Researcher: Which surface of the target does this nanobody cover? The target is FliT, a flagellar biosynthesis regulatory protein from Enterobacterales.

Target sequence: MDIMAAYEQVLKLSEQMLTLAKNQQWDQLIEMEMDYLKSVEIITKMIKPTEGELIIQQQLTNMLKKILENENETRNLLRARLDKLAVLIRQTEQEQRVQNSYGQFSEHSYYPDLNLK

Starting nanobody: DVQLQASGGGSVQAGGSLRLSCVASQNLSSAVSVGWYRQVPGSQRERVALIIFDETDYAGSVEGRFTISRDNAKNSIYLQMNNLKPEDSAVYYCRASSGGLYWGQGTQVTVSS

The predicted pose of the binder on its target:
Amino acid sequence: MDIMAAYEQVLKLSEQMLTLAKNQQWDQLIEMEMDYLKSVEIITKMIKPTEGELIIQQQLTNMLKKILENENETRNLLRARLDKLAVLIRQTEQEQRVQNSYGQFSEHSYYPDLNLK
Amino acid sequence: DVQLQASGGGSVQAGGSLRLSCVASQNLSSAVSVGWYRQVPGSQRERVALIIFDETDYAGSVEGRFTISRDNAKNSIYLQMNNLKPEDSAVYYCRASSGGLYWGQGTQVTVSS
């Protein structure tokens, strides 16, 4: 697989993850996270174009910037979700919910279904 | 929307082999990853083998015994399972990450002692 195609595919994956976060599809987002992290590791280790391919190097840099922007926005949406849940828990006086890392809020959470979907 | 159709499951004695196939409704050459997961009733689905771009990744419990491959011309993903153990009994699902996350229907693998 050539390096341009690999970067384009990771960019597409980062866009899909952002869409899942915007649609509050958290379980599907978590399932894609391993694929995303491994794919980023792979592309950052790929041999970069030689000096004579400056335009390609600029395109790769621009794509990486977009990938990281999507990742940051996805992270912000997840943080906002966790903050909203913390407020709702305090307001309902439910038993102390351990403020676990957001990774512990997976499909086996013992929360009542308080998702507003 | 990518549709994935898994086949090739069945019953086999321990030490035997099976080959699973998964056919996609669309070309998978642009997919970030393709692979196989499995699930035993009452447990979470677990990763078996993935192809991420051109690199393979195996669960430790199957490494050396299972081989994942793909044929982009046939829109197909394969899992060759050798030296099967009773612990490998599960429903096997193919998965692709391409424009979204897509799962095939499962195919049952049963390994008897």
């Amino acid at each position: 697989m050539d390096i341009m195609a690999a970067y384009e595919q990771v960019l597409k994956l980062s866009e899909q993850m952002l869409t899942l976060a915007k649609n509050q599809q958290w379980d599907q987002l978590i399932e894609m996270e391993m694929d995303y992290l491994k794919s980023v590791e792979i592309i950052t280790k790929m041999i970069k174009p030689t000096e004579g391919e400056l335009i390609i190097q600029q395109q790769l840099t621009n794509m990486l910037k977009k990938i990281l922007e999507n990742e940051n926005e996805t992270r912000n949406l997840l943080r906002a979700r966790l903050d909203k849940l913390a407020v709702l828990i305090r307001q309902t006086e439910q038993e102390q919910r351990v403020q676990n890392s957001y990774g512990q809020f997976s499909e086996h959470s013992y929360y009542p279904d308080l998702n507003l979907k | 929307d990518v549709q994935l159709q898994a086949s090739g499951g069945g019953s086999v004695q321990a030490g035997g082999s099976l080959r699973l196939s998964c056919v996609a409704s669309q070309n998978l050459s642009s997919a970030v990853s393709v692979g196989w997961y499995r699930q035993v009733p009452g447990s979470q689905r677990e990763r078996v083998a993935l192809i991420i771009f051109d690199e393979t990744d195996y669960a430790g419990s199957v490494e050396g015994r299972f081989t994942i491959s793909r044929d982009n011309a046939k829109n197909s993903i394969y899992l060759q399972m050798n030296n099967l153990k009773p612990e490998d009994s599960a429903v096997y699902y193919c998965r692709a990450s391409s424009g979204g996350l897509y799962w095939g229907q499962g195919t049952q693998v049963t390994v008897s002692s």

Modeller: It covers a mostly helical face, running from the target's Met1 to Gln16 and from Glu31 to Ile42. The nanobody's CDR1 reaches Gln9, Leu13 and Asp35, CDR2 covers Met1 and the area around Lys38 and Ile42, and CDR3 meets Gln16, Glu31, Met32 and Asp35. Numbering is sequential along each chain, with no antibody scheme applied. Every structure and binding outcome here is computed, and none is measured.

Researcher: Is the F53L variant predicted to bind worse than the starting design?

Modeller: No, it is predicted to bind better. The binder's Phe53, in CDR2, lies against the target's Met1, Ala6, Gln9, Val10, Ser39 and Ile42. Leucine keeps these except Ala6 and Val10. The contacts alone don't explain the gain, though a smaller hydrophobic side chain may settle more easily here. F53L is carried forward.

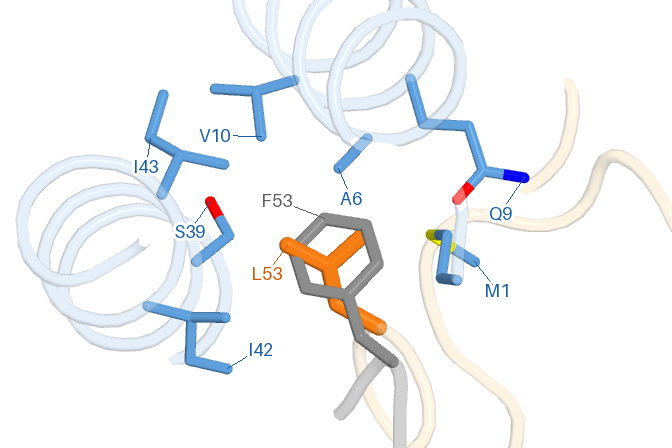
F53L beside the target's Met1, Gln9, Ser39 and Ile42, with the old side chain gray, the new one orange and target residues blue. Throughout, dashed lines are the polar contacts of just the one model drawn; the description keeps to bonds found in a majority of the models.

Researcher: How would you characterise the impact of I52G on the modelled bound state?

Modeller: It is strongly destabilised. The binder's Ile52, in CDR2, rests against the target's Asp35, Lys38 and Ser39, and with glycine no reliable complex emerges. Removing the side chain probably leaves a gap and makes the loop more flexible.

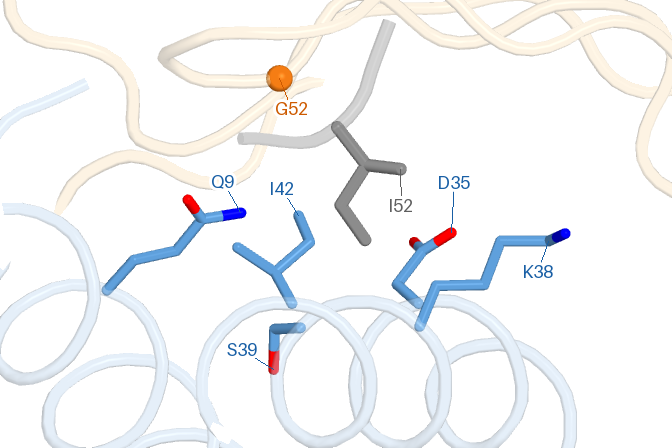
I52G with the target's Asp35, Lys38 and Ser39.

Researcher: If S30P+A31G+G99P were the only difference from the best design so far, would predicted binding remain the same?

Modeller: Yes, about the same. The binder's Ser30 and Ala31, in CDR1, only graze the target's Gln9. Pro30 brushes Met1 instead, and Gly31 brushes both. In CDR3, position 99 skims Gln16 as either glycine or proline. Elsewhere, the binder's Ser97 gains a hydrogen bond to Asp35 while its Val32 loses Leu13. These peripheral positions seem tolerant, but the substitutions are not kept.

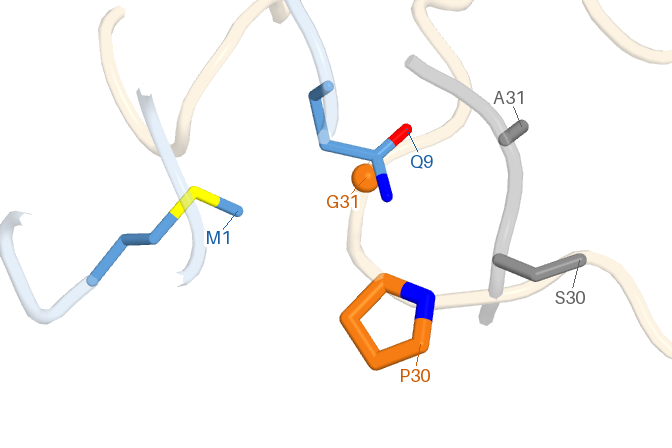
S30P+A31G near the target's Met1 and Gln9, with the old binder laid onto the new pose.

Researcher: Quick question: does S33R improve predicted binding?

Modeller: No, it is predicted to bind far worse. The binder's Ser33, in CDR1, hydrogen-bonds to the target's Asp35, while the arginine variant has no dependable placement. Arginine complements aspartate in charge, but it is probably too long for a spot that serine already reaches.

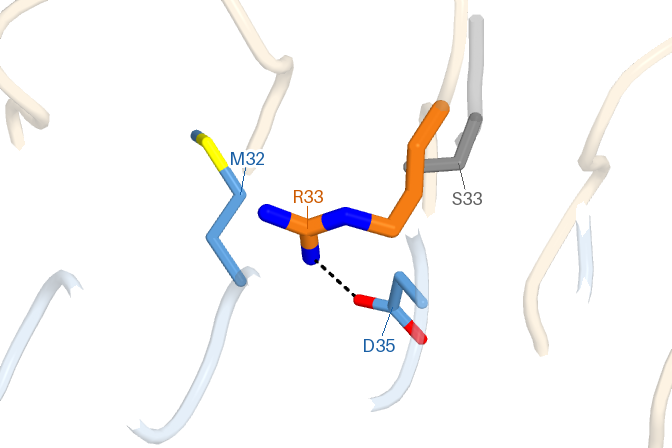
S33R with the target's Met32 and Asp35.

Researcher: Could S30G+L53G+R95Y cost the binder some of its predicted grip?

Modeller: Yes, the modelled grip loosens greatly, leaving no trustworthy pose. The binder's Ser30 is marginal, but Leu53 covers the target's patch around Met1 and Ile42, and Arg95 in CDR3 forms a salt bridge with Asp35. Glycine cannot fill the patch and tyrosine has no positive charge, so either loss could be responsible.

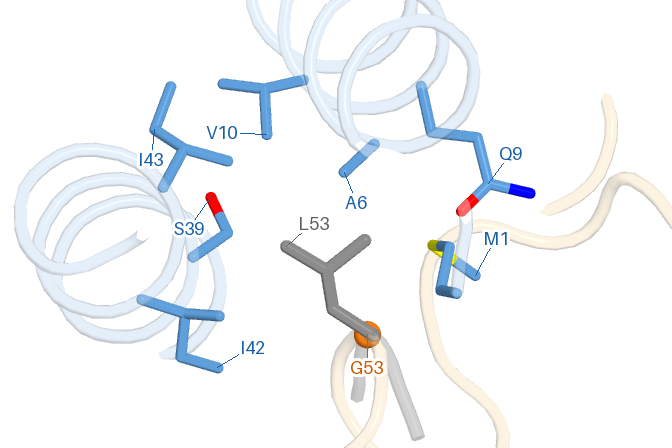
L53G laid onto the earlier design's pose, near the target's Met1, Gln9, Ser39 and Ile42.

Researcher: Is the I52N+D57N+S97Y variant predicted to bind worse than the best design so far?

Modeller: Yes, far worse in the prediction, with no convincing complex. The binder's Ile52 turns polar, and Asp57 in CDR2 loses the charge behind its salt bridge with the target's Lys38. Ser97 in CDR3, which lightly meets Leu13, Gln16 and Met32, becomes a bulky ring. Each could hurt, and this variant cannot separate them.

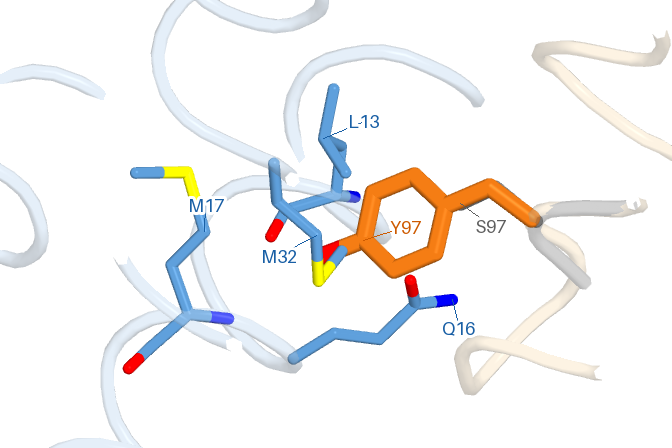
S97Y laid onto the earlier design's pose, near the target's Leu13, Gln16 and Met32.

Researcher: What does V32R+E55D+S97N do to the modelled bound state?

Modeller: It stabilises it. In CDR1, the binder's Val32 touches the target's Gln9 and Leu13, whereas Arg32 lies along Lys12 and Leu13. In CDR2, Asp55 keeps the Ile42 contact that Glu55 has. Asn97 replaces serine's glancing contacts with a hydrogen bond to Gln16. The binder's Leu50 also gains contact with Asp35, and Arg95 bonds to the backbone of Glu31. The added hydrogen bonds plausibly help, but no single substitution can take the credit. All three are carried forward.

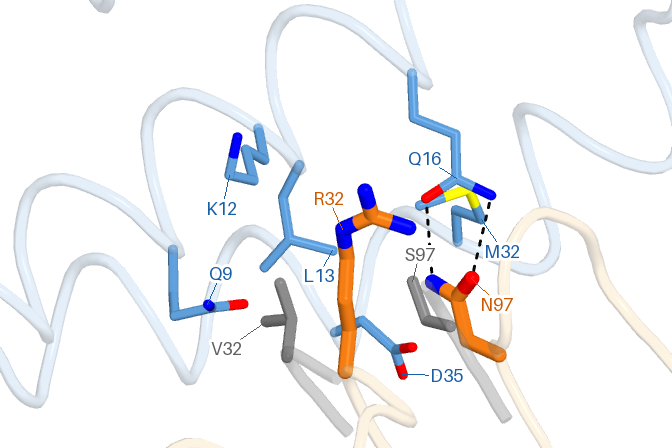
V32R+S97N with the target's Gln9, Lys12, Leu13 and Gln16.

Researcher: With L50K+I52N+D54L as the only difference, would predicted binding stay the same?

Modeller: No, it would fall sharply, and the binder finds no reliable position. All three sit in CDR2, where Leu50 touches the target's Asp35, Ile52 touches Asp35 and Ser39, and Asp54 touches Met1. Putting charged and polar groups in place of the hydrophobic pair may spoil the fit, though Leu54 could contribute too.

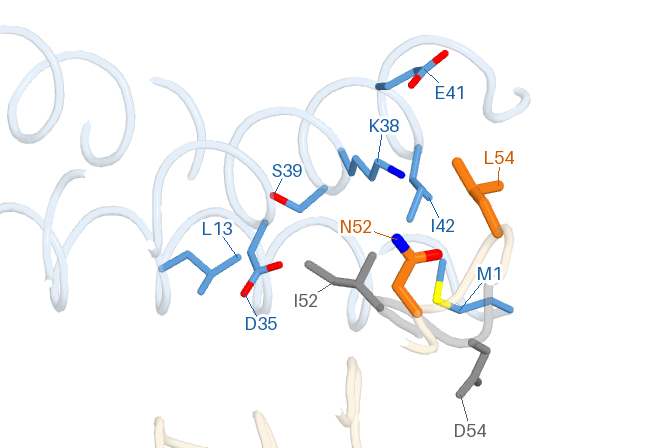
I52N+D54L with the target's Met1, Asp35, Lys38 and Ser39.

Researcher: Does S98D make the binder bind better in the prediction?

Modeller: Yes, predicted binding goes up. Neither serine nor aspartate at this CDR3 position makes lasting contact with the target. However, the binder's Arg32 gains a hydrogen bond to the target's Gln16, and Asn97 gains one to Asp35. The effect appears indirect, perhaps through the shape of the loop or the orientation of Arg32. S98D is carried forward.

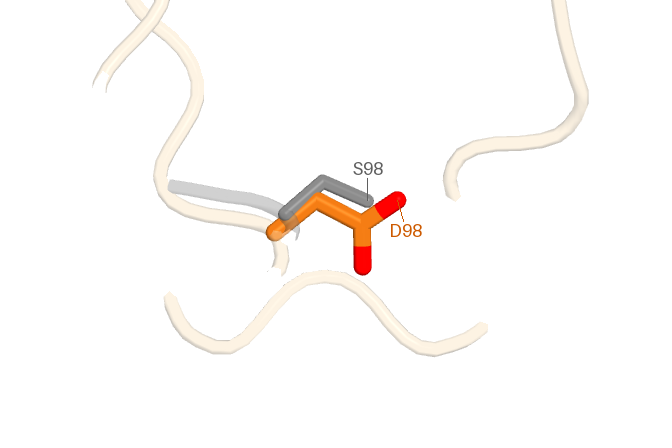
S98D, with no target residue close enough to be drawn.

Researcher: Could N97H weaken the predicted grip?

Modeller: Yes, it is predicted to loosen greatly. The binder's Asn97 bridges the target's Gln16 and Asp35 with hydrogen bonds. The histidine variant adopts a different pose, with His97 against Val40 and Leu68 and bonded to Glu71. The ring probably cannot reproduce the bridge, and the new contacts do not compensate.

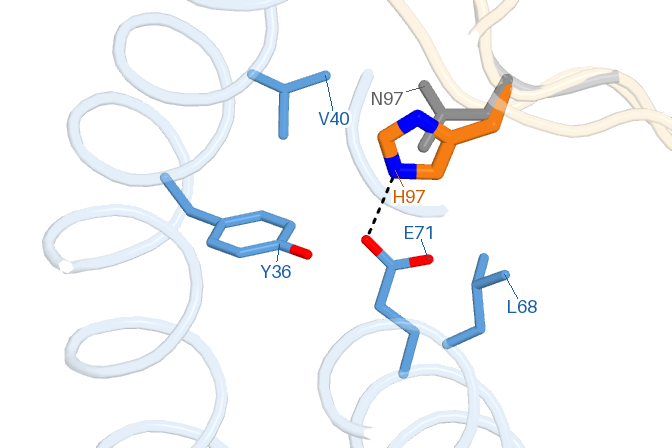
N97H near the target's Val40, Leu68 and Glu71, with the old binder laid onto the new pose.

Researcher: Is N97T predicted to be worse than the best design so far?

Modeller: Yes, predicted binding is far worse, with no credible pose. Threonine is polar, but it is shorter than asparagine and branches near the backbone, so it may be unable to span the target's Gln16 and Asp35.

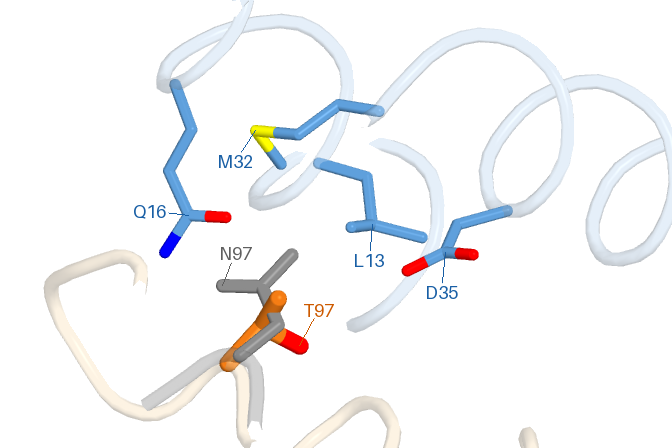
N97T with the target's Leu13, Gln16, Met32 and Asp35.

Researcher: How does N97F affect the modelled bound state?

Modeller: It is severely destabilised, and no dependable arrangement appears. Although the target's hydrophobic Leu13 and Met32 are nearby, phenylalanine adds bulk and cannot hydrogen-bond to Gln16 or Asp35. Together with histidine and threonine, this suggests that both shape and bonding groups matter here.

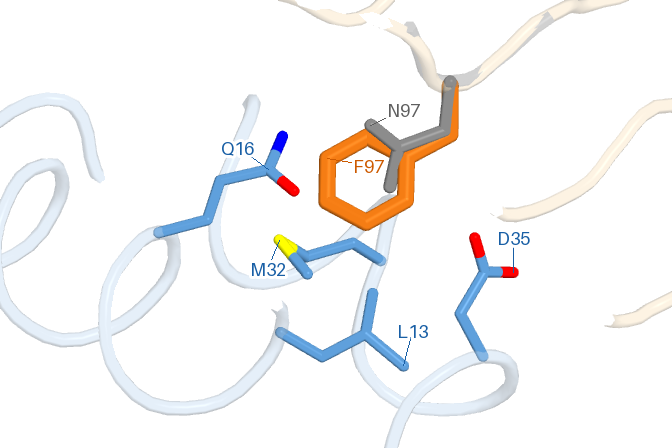
N97F laid onto the earlier design's pose, near the target's Leu13, Gln16, Met32 and Asp35.

Researcher: If only L101Y differed, would predicted binding be unchanged?

Modeller: No, it would drop a long way. The binder's Leu101, in CDR3, rests on the target's Gln28 and Met32. Tyrosine lies against Glu31, Met32 and Asp35 and hydrogen-bonds to Asp35, while the framework's Arg47 gains a salt bridge to that same aspartate. But the hydrogen bonds from Arg32 to Gln16, Arg95 to Glu31 and Asn97 to Asp35 disappear. The larger ring seems to disrupt a network worth more than its new contacts.

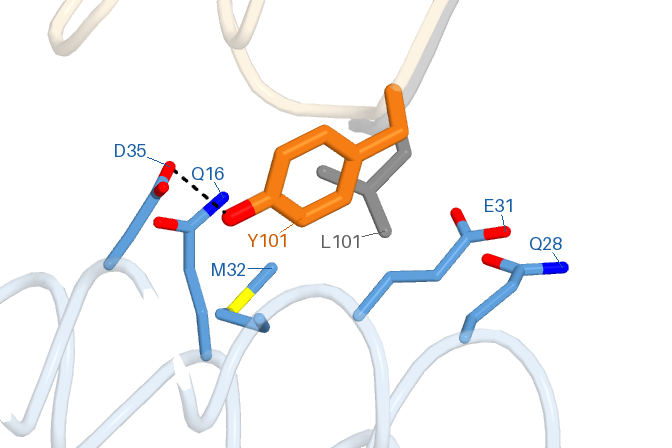
L101Y with the target's Gln28, Glu31, Met32 and Asp35.

Researcher: Does L50F+D57V+L101V raise predicted binding?

Modeller: No, predicted binding is much worse, and the placement becomes uncertain. The binder's Phe50 adds bulk beside the target's Asp35, Val57 cannot form the salt bridge to Lys38, and Val101 has less reach toward Gln28 and Met32. Any of these could account for the loss.

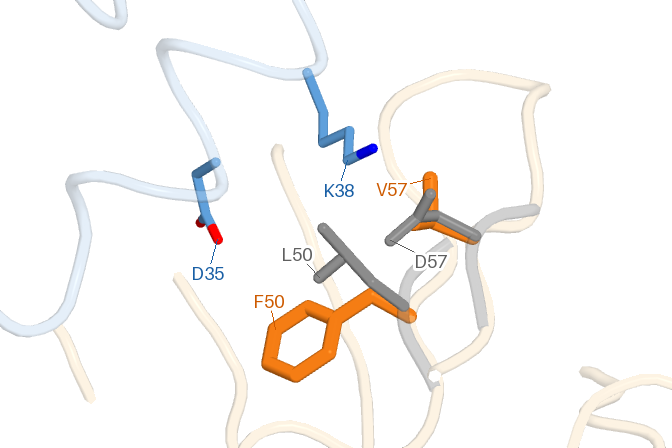
L50F+D57V laid onto the earlier design's pose, near the target's Asp35 and Lys38.

Researcher: Could R95H cost the binder some of its modelled hold?

Modeller: Yes, the modelled hold weakens drastically, without a reliable complex. The binder's Arg95 pairs with the target's Asp35 and hydrogen-bonds to the backbone of Glu31. Histidine is shorter and mostly neutral, so it probably does neither job.

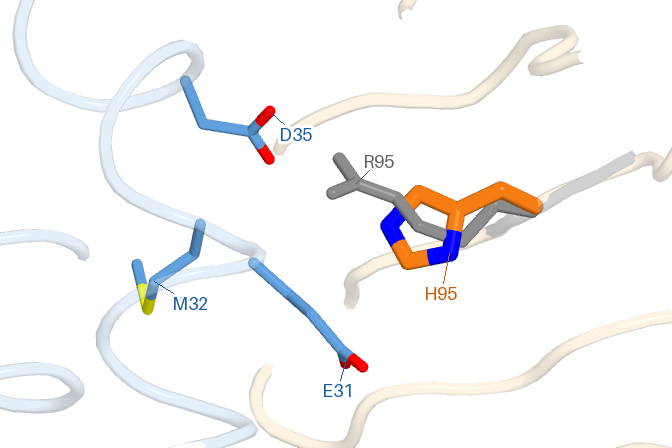
R95H laid onto the earlier design's pose, near the target's Glu31, Met32 and Asp35.

Researcher: Is L53D+D57F+N97G predicted to bind worse than the best design so far?

Modeller: Yes, far worse, with no convincing modelled pose. The binder's Leu53 now covers the target's Met1, Ala6, Gln9, Ser39 and Ile42, and aspartate puts a charge into that largely nonpolar patch. Phe57 gives up the Lys38 salt bridge, and Gly97 has no side chain for Gln16 or Asp35. Their separate effects are unknown.

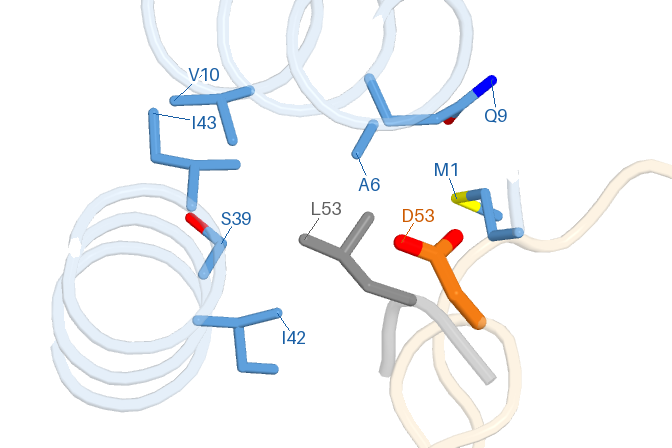
L53D laid onto the earlier design's pose, near the target's Met1, Ala6, Gln9, Ser39 and Ile42.

Researcher: What is the impact of L53V+D54N+N97G on the modelled bound state?

Modeller: It is heavily destabilised, and no pose can be trusted. The binder's Val53 stays hydrophobic but is shorter, and Asn54 removes a charge beside the target's Met1. Given the single substitutions at position 97, losing asparagine's bonds to Gln16 and Asp35 may be enough, though this variant doesn't isolate that.

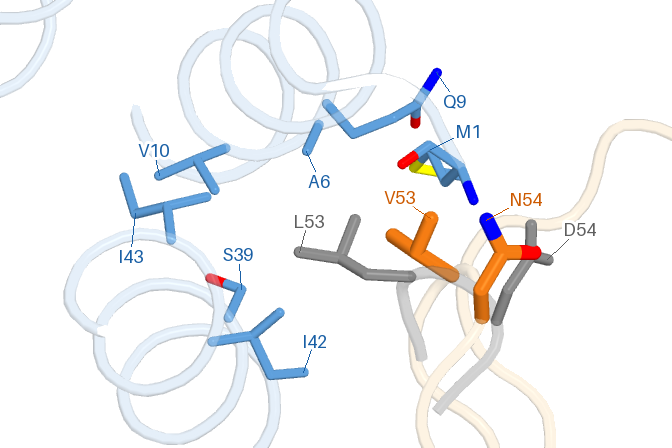
L53V+D54N laid onto the earlier design's pose, near the target's Met1, Gln9, Ser39 and Ile42.

Researcher: If I52L were the only difference, would predicted binding remain the same?

Modeller: No, it would decrease greatly. Leucine touches the target's Asp35 and Ser39 just as isoleucine does, yet the binder's Arg32 loses its hydrogen bond to Gln16. The local contacts don't explain so large a drop. Isoleucine's branching may help position the neighbouring loops.

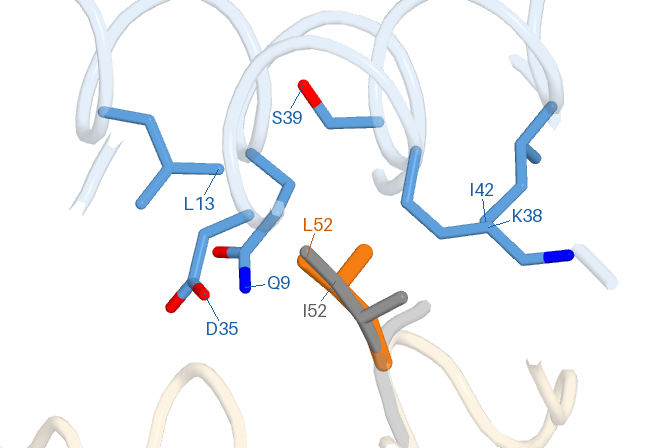
I52L with the target's Asp35, Lys38 and Ser39.

Researcher: Which design comes out best overall?

Modeller: The one carrying V32R+F53L+E55D+S97N+S98D. It is predicted to bind far better than the starting design, with moderate confidence in the modelled interface.

Final nanobody: DVQLQASGGGSVQAGGSLRLSCVASQNLSSARSVGWYRQVPGSQRERVALIILDDTDYAGSVEGRFTISRDNAKNSIYLQMNNLKPEDSAVYYCRANDGGLYWGQGTQVTVSS

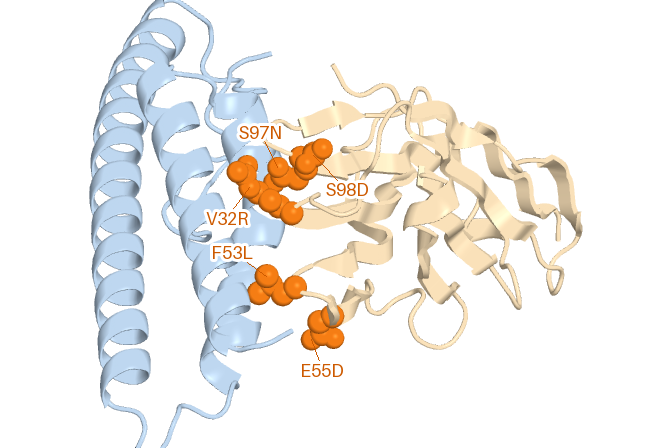
The final complex, with the target pale blue, the binder pale orange and side chains that differ from the start as orange spheres.

Researcher: So what does this target want from a binder?

Modeller: The predictions favor a precise polar network around the target's Asp35. The binder supplies a small hydroxyl at Ser33, a long positive side chain at Arg95 that also reaches Glu31, and an amide at Asn97 that bridges to Gln16. Arg32 adds another bond to Gln16, apparently helped by Asp98 from outside the interface.

Around that network, they favor closely fitted aliphatic side chains: Ile52 against the target's Asp35 and Ser39, Leu53 on the patch between Met1 and Ile42, and Leu101 against Gln28 and Met32. The binder's Asp57 offers a negative charge to Lys38, although its contribution is never isolated.

The changes to avoid are arginine at binder position 33, rings at 95, 97 or 101, threonine at 97, and glycine or even leucine at 52. Positions 30, 31 and 99 appear more forgiving.